Substitutions in a minibinder against an RNA 2',3'-cyclic phosphodiesterase

The target is an RNA 2',3'-cyclic phosphodiesterase from unclassified Bacillota, or possibly one domain of it: MRAFYGIVFDHETKNMISTIQNEVKQVTSRGKFVPMENFHITLKFLGDIDSNEFDDYCDLLDRAVGGFNPFKISTQGIGEFTKANKSMPYIGIKESKALIAMNKNIQQMVNRSYLTRFENFTPHITLARQAEMKEKASLIEMKNFNIEVSKIALFESKNENNKLIYTERAIIRLV

The starting binder has 80 residues: LKENPNEIPSEDNPNYKEMRAELLRRHNEAVAKGATEDQLIEVYFKFEDEYGKKYPLLKKFFPLLRKFYLRLLKRWRASQ

Co-folded model of the target and the binder:
Amino acid sequence: MRAFYGIVFDHETKNMISTIQNEVKQVTSRGKFVPMENFHITLKFLGDIDSNEFDDYCDLLDRAVGGFNPFKISTQGIGEFTKANKSMPYIGIKESKALIAMNKNIQQMVNRSYLTRFENFTPHITLARQAEMKEKASLIEMKNFNIEVSKIALFESKNENNKLIYTERAIIRLV
Amino acid sequence: LKENPNEIPSEDNPNYKEMRAELLRRHNEAVAKGATEDQLIEVYFKFEDEYGKKYPLLKKFFPLLRKFYLRLLKRWRASQ
Repeated sequence: MRAFYGIVFDHETKNMISTIQNEVKQVTSRGKFVPMENFHITLKFLGDIDSNEFDDYCDLLDRAVGGFNPFKISTQGIGEFTKANKSMPYIGIKESKALIAMNKNIQQMVNRSYLTRFENFTPHITLARQAEMKEKASLIEMKNFNIEVSKIALFESKNENNKLIYTERAIIRLV
Repeated sequence: LKENPNEIPSEDNPNYKEMRAELLRRHNEAVAKGATEDQLIEVYFKFEDEYGKKYPLLKKFFPLLRKFYLRLLKRWRASQ
């Protein structure tokens, strides 16, 4: 199963992100826009994991994030990643010590259990993939807002009827 | 080690066996010197970086070597 660890947003936060995504659509000629239900921040991509290891990955997440109380992060404008003349516009996240520490714990646990390499962590909210932009995404002004981080999930990622579906297979609530 | 672009990675492959033996040797040497868990994990990544740079075509064996090394770490953890 394809899986990742990620931050789950509430409905209000997803609505705010969708409003910003609509502004990005105005300067995009083509692209695969992320559906509102799929908005998230990826903490760690796991790739294809064995279904027999699912419970182990859930236990890892619980241990890695279980020591955190809920905390707030702030958005930091709109940017884009580029590859092969295609763009991935995103909402940036202002540096957060708690978020960095949580990602470090997750990466350390997965590194020790599955010998994965440490990766640079650039937290972001993807708005579209394979996009062709009429102008730079950074030229779009947005009002930044705060997001409460209190719900972390192990997501399953699958394609179903040409639709990318993210399922929250396990949930850790920060207390 | 003899790189072959068409070879299939398997536990019976001579390149795998040679790399597995060297990785085991490095692990045992580190354990004998009192290595910590983090140091034993670094033994694997130093091996992977060295061999991946010198023998790029042998990178296809790294998933098998990783599984082998995880078994070594599990044994070591159980003995602590």

The target site comprises the helical residues Q107, Q108 and N111 to Y114, and the adjoining loop of L115, T116, R117 and F118. The binder faces it with helices 2 and 3. All structures and effects on binding described here come from computation, not experiment. Each variant is built on and compared with the template, the best design so far. Substitutions always refer to the binder.

1. Problem: On helix 3, R66 lies against target L115 and hydrogen-bonds to its backbone. What does R66→K do? Solution: The variant is predicted to bind more tightly and becomes the template. Lysine, also long and positive, keeps both interactions, while binder E37 loses its salt bridge to target R112. The contacts do not explain the gain.

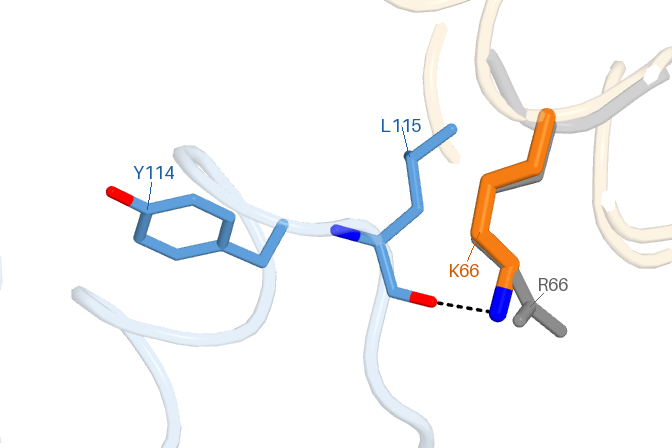
R66→K beside target Y114 and L115, with the old side chain gray, the new one orange and target residues blue. These views use one predicted model apiece and draw its polar contacts as dashes; the text goes by what most predictions agree on, which may be fewer bonds.

2. Problem: On helix 2, D38 forms a salt bridge with target R112, and I41 rests against R112 and L115. How does D38→W/I41→T fare? Solution: The modelled interface improves, and both substitutions are kept. W38 spreads over target Q107, N111, R117 and F118, and T41 hydrogen-bonds to N111. Binder E37 regains R112 and bonds to Q108, although K66 and R77 lose their bonds to the target backbone. The broad indole ring may cover surface that aspartate cannot, but this pair does not separate the two contributions.

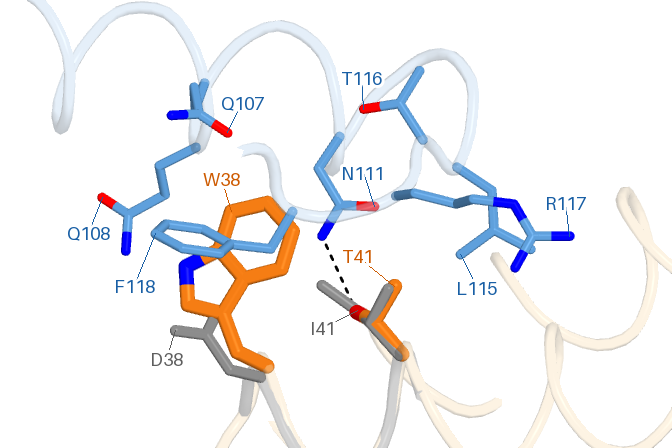
D38→W/I41→T near target Q107, N111, R117 and F118, with the old binder overlaid on the new pose.

3. Problem: Neither K54 on helix 2 nor K59 on helix 3 touches the target steadily. Does K54→R/K59→E matter? Solution: The pair is predicted to be harmless but no real help, so the template stays. Both new side chains also lack steady contact, which probably explains why even a charge reversal is tolerated.

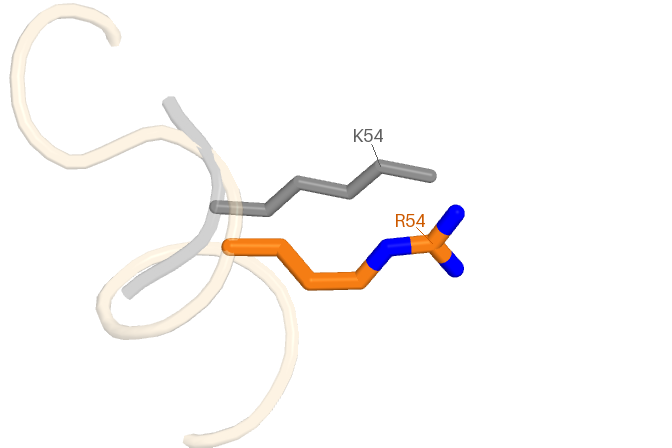
K54→R, with no target residue close enough to draw.

4. Problem: H27 on helix 1 has no steady target contact, whereas Y69 on helix 3 leans on target L115. What follows from H27→Y/Y69→F? Solution: The variant ranks far worse. F69 still meets L115 and Y27 stays off the target, but binder W38 loses Q107 and N111, and E37 loses Q108. Either the missing hydroxyl or the larger ring at 27 might shift the binder.

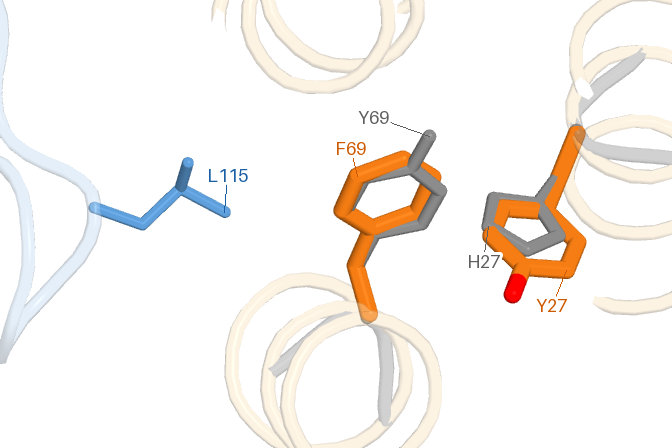
H27→Y/Y69→F with target L115, the old binder overlaid on the new pose.

5. Problem: F45 on helix 2 lies along target L115, T116 and R117. Can F45→I do the same job? Solution: Predicted binding is much weaker, and the binder has no reliable placement. Isoleucine is hydrophobic too, but it is shorter and branches near the backbone, so the loop probably needs the particular shape of phenylalanine.

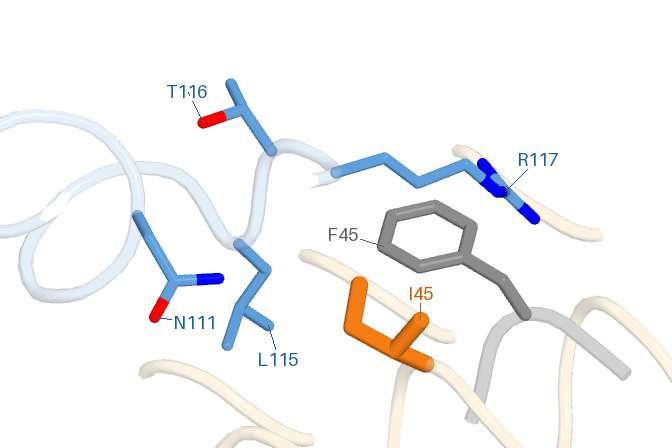
F45→I beside target N111, L115, T116 and R117.

6. Problem: E37 on helix 2 hydrogen-bonds to target Q108 and pairs with R112, while L70 on helix 3 contacts S113, Y114 and L115. What is the effect of E37→Y/L70→M? Solution: The modelled interface deteriorates sharply. Y37 touches and bonds to N111 instead, binder T41 loses its own bond to N111, and M70 misses Y114. Giving up the salt bridge is a plausible cost, though methionine may share the blame.

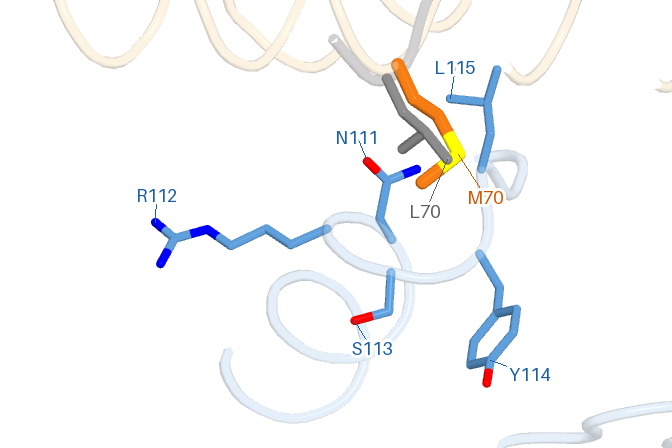
L70→M among target residues N111 to L115.

7. Problem: E37 pairs with target R112, and D49, further along helix 2, with R117. How does E37→G/D49→A rank? Solution: It ranks far worse, and the model cannot settle on a pose. Neither replacement can form a salt bridge, and glycine tends to destabilize helices. Either effect could contribute.

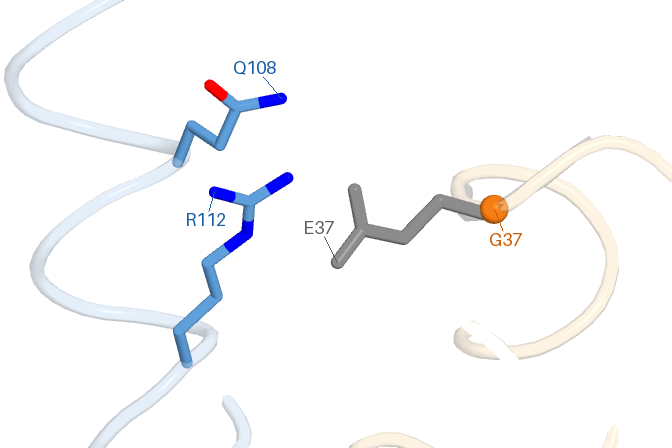
E37→G near target Q108 and R112, with the variant overlaid on the template's pose.

8. Problem: Y44 on helix 2 sits against target L115, and D49 pairs with R117. What happens with Y44→F/D49→Q? Solution: The pair is predicted to be very harmful, leaving the binder's position uncertain. It removes a hydroxyl and a negative charge. Glutamine can hydrogen-bond to arginine but lacks the charge attraction, a possible cause that cannot be separated from the change at 44.

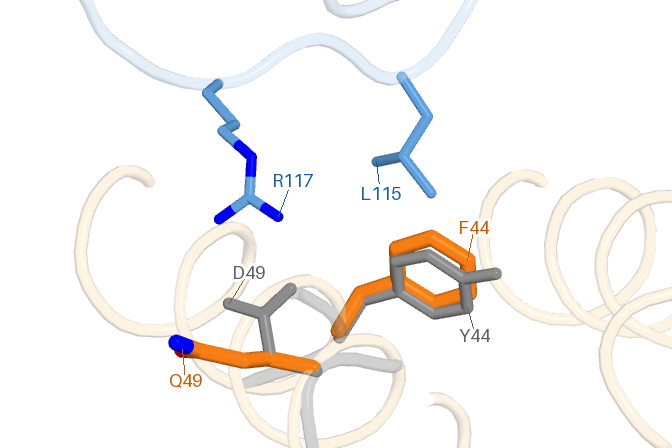
Y44→F/D49→Q near target L115 and R117, with the variant overlaid on the template's pose.

9. Problem: F45 and Y69 both touch target L115, and F45 also reaches T116 and R117. Where does F45→Y/Y69→E lead? Solution: The variant is predicted to bind far more weakly, with no dependable pose. Placing a hydroxyl and a charge around a leucine probably spoils its nonpolar surroundings, though either change might suffice.

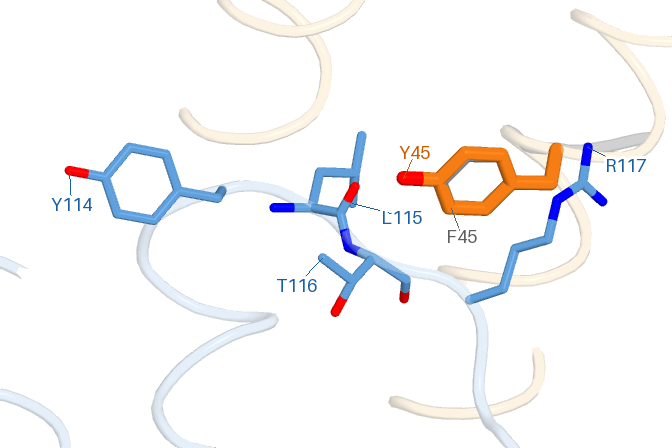
F45→Y near target Y114 to R117, with the variant overlaid on the template's pose.

10. Problem: N13 in a loop and R75 on helix 3 have no steady target contact. What comes of N13→S/R75→E? Solution: The variant ranks better, and both substitutions enter the template. Neither new residue engages the target, and binder E37 loses Q108 while W38 loses R117. The contacts offer no reason for the gain, which may be indirect, through the binder's fold or overall charge.

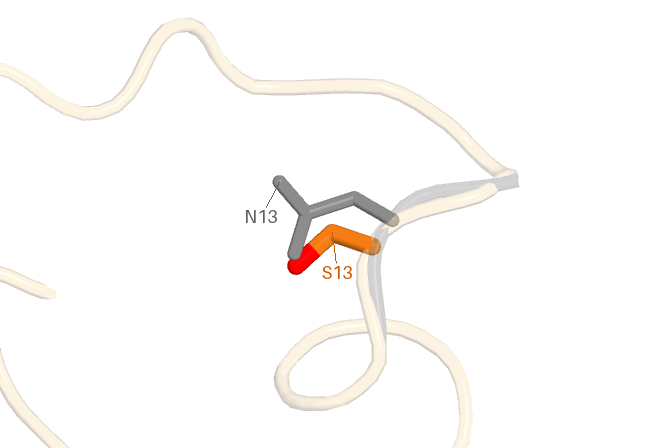
N13→S, with no target residue within drawing range.

11. Problem: W38 now covers target Q107, N111 and F118. What does the reversion W38→D do? Solution: The modelled interface deteriorates greatly. D38 recovers its salt bridge to R112, and binder K66 and R77 again bond to the target backbone, but T41 loses N111. In this template, the ring's broad contact appears to be worth more than the restored polar interactions.

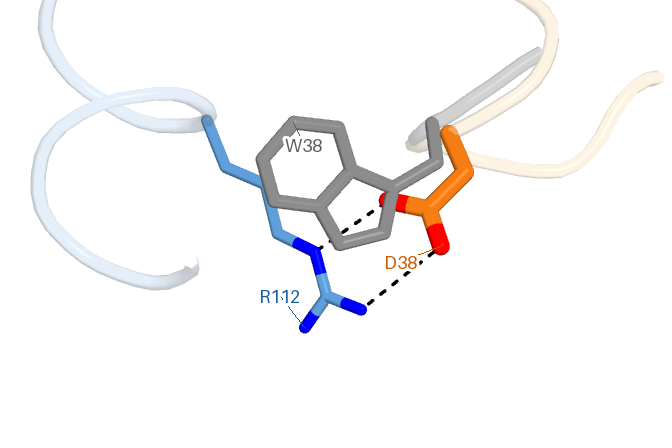
W38→D beside target R112, with the old binder overlaid on the new pose.

12. Problem: Y44 rests its ring on target L115. How does Y44→I compare? Solution: It ranks far worse. I44 only grazes L115, binder T41 and L73 come into contact with that leucine, and the T41 bond to N111 and W38 contact with Q107 disappear. The shorter side chain seems to let the interface settle into a poorer arrangement.

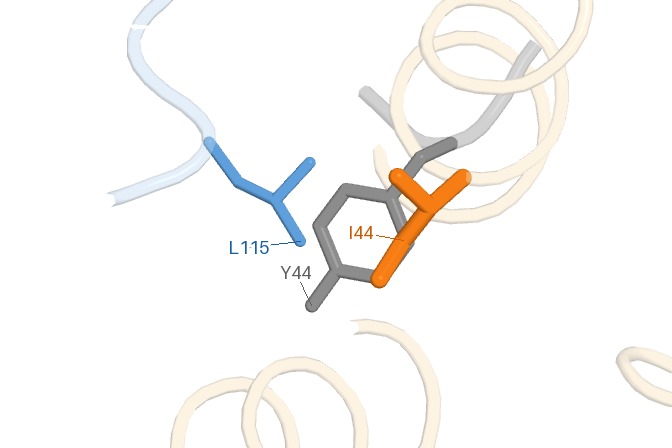
Y44→I beside target L115.

13. Problem: K66 contacts target L115, and R77 on helix 3 lies against R112 despite their like charges. What is predicted for K66→E/R77→K? Solution: Binding is predicted to be much weaker. E66 hardly reaches L115, and K77 stays near R112 without lying against it. The variant may therefore lose surface contact at both positions while keeping the repulsion.

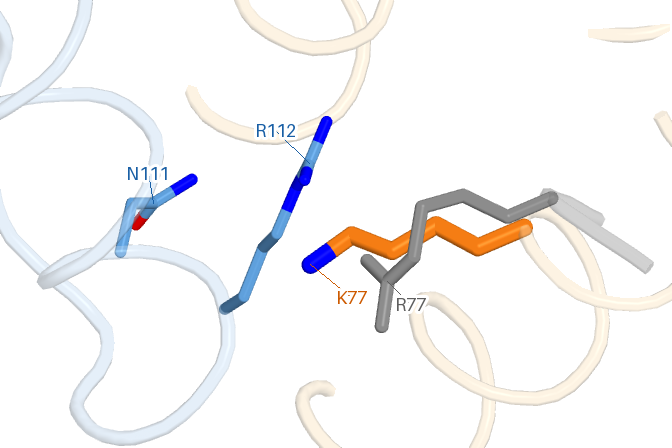
R77→K near target N111 and R112.

14. Problem: W38 meets target Q107, N111 and F118, and F45 spans L115 to R117. How does W38→D/F45→L turn out? Solution: The pair is predicted to be very harmful. D38 pairs with R112, but binder E37 no longer does. L45 touches R117 and makes a backbone hydrogen bond with it, yet leaves L115 and T116. W38→D is already costly alone, so leucine's share is unclear.

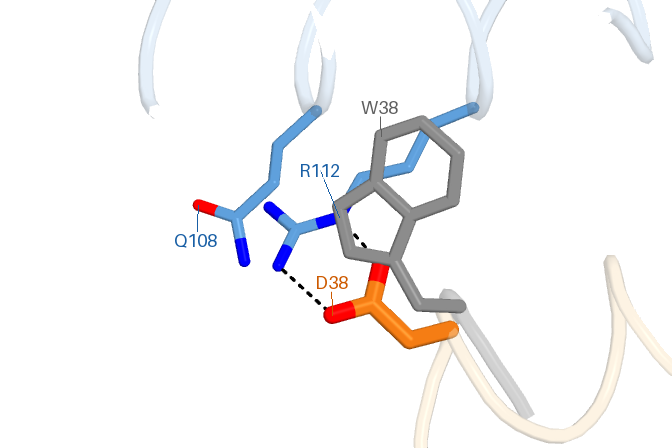
W38→D near target Q108 and R112, with the old binder overlaid on the new pose.

15. Problem: E37 forms a salt bridge with target R112. What happens when E37→D keeps the charge on a shorter side chain? Solution: The variant ranks far worse. D37 loses the bridge and merely brushes N111, while binder L70 loses Y114 and L115. Glutamate's extra methylene apparently supplies the reach needed in this pose.

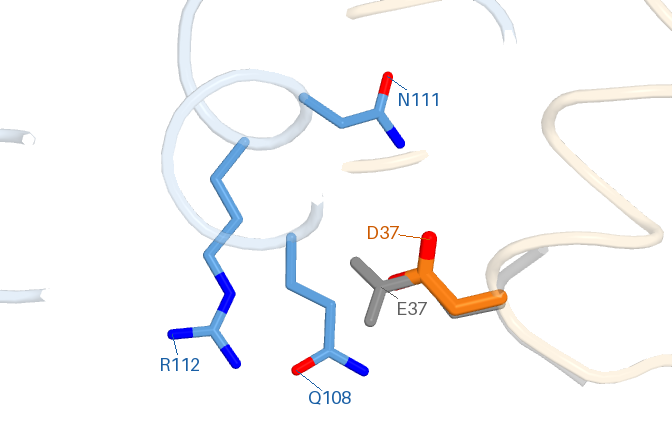
E37→D near target Q108, N111 and R112.

16. Problem: W38 lies across target Q107, N111 and F118. Is W38→H an adequate exchange? Solution: The variant is predicted to bind more weakly, though the drop is milder than with aspartate. H38 keeps only F118, which binder T41 now touches too. A smaller ring seems to do just part of tryptophan's job.

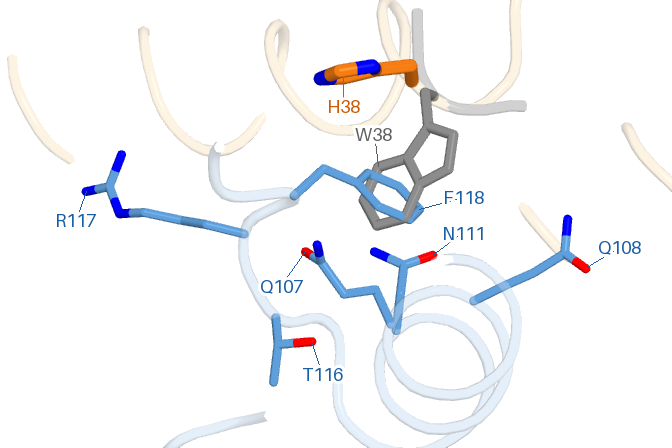
W38→H near target Q107, N111, R117 and F118.

17. Problem: L73 on helix 3 makes only glancing contact with target L115. What does L73→E bring? Solution: It is predicted to be helpful and joins the template. E73 only skims N111 and L115, but binder W38 regains R117 and L70 reaches R112. Glutamate forms no salt bridge with the target, so the benefit may come from a small adjustment of the pose or from negative charge near an arginine-bearing site.

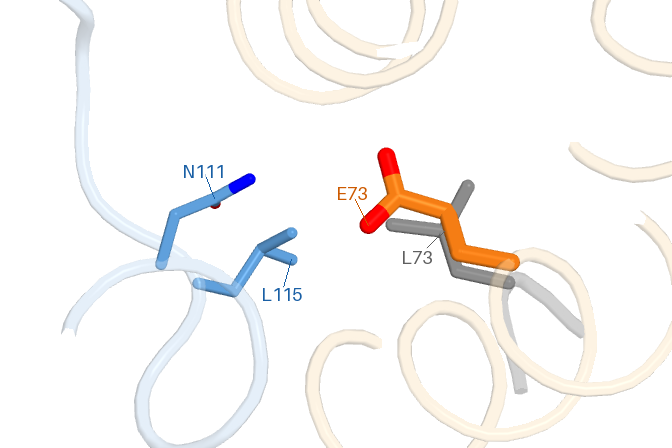
L73→E beside target N111 and L115.

18. Problem: E37 pairs with target R112, and Y44 contacts L115. What results from E37→Y/Y44→I? Solution: The modelled interface deteriorates severely. Y37 touches Q108 and bonds to N111, and I44 does contact L115. Binder E42 takes over from E48 in pairing with R117, and T41 loses N111. As in variant 6, tyrosine's new contacts may not repay the lost R112 bridge, but Y44→I is also harmful alone in the predictions.

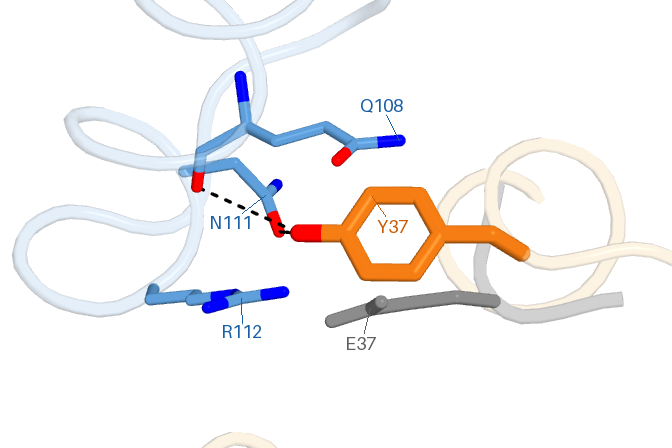
E37→Y near target Q108, N111 and R112.

The best design overall is variant 17, which carries N13→S/D38→W/I41→T/R66→K/L73→E/R75→E. It ranks far better than the start, and its interface is predicted with confidence: LKENPNEIPSEDSPNYKEMRAELLRRHNEAVAKGATEWQLTEVYFKFEDEYGKKYPLLKKFFPLLKKFYLRLEKEWRASQ

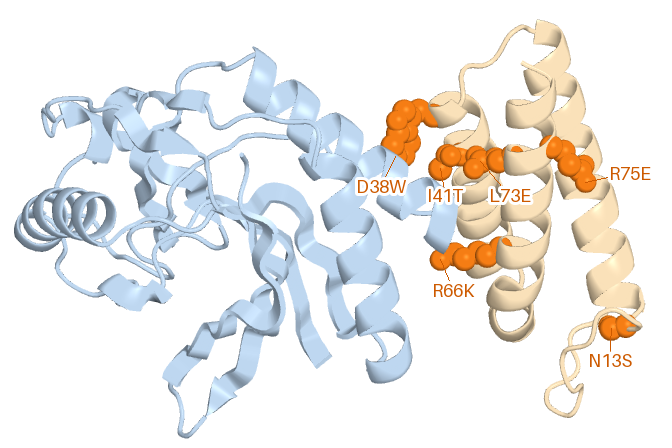
The final complex, with the target pale blue, the binder pale orange and side chains that differ from the start as orange spheres.

The predictions favor a binder that surrounds target L115 with Y44, F45, Y69, L70 and the long side chain of K66. The clearest evidence is at 44 and 45, where isoleucine is a poor substitute for the original rings. Position 38 favors tryptophan over histidine or aspartate, covering target Q107, N111, R117 and F118, while nearby T41 hydrogen-bonds to N111.

Acidic side chains meet the target's arginines: E37 pairs with R112, and E48 and D49 with R117. Position 37 needs glutamate's length in the final pose. Support for D49 comes only from paired substitutions, and E48 is untested. Glutamate is also favored at 73, on the edge of the interface.

The predictions argue against shrinking the rings at 38, 44 and 45, and against shortening or neutralizing the acid at 37. Paired variants also caution against acids at 66 and 69, beside target L115, and against trading tryptophan's broad coverage for another salt bridge.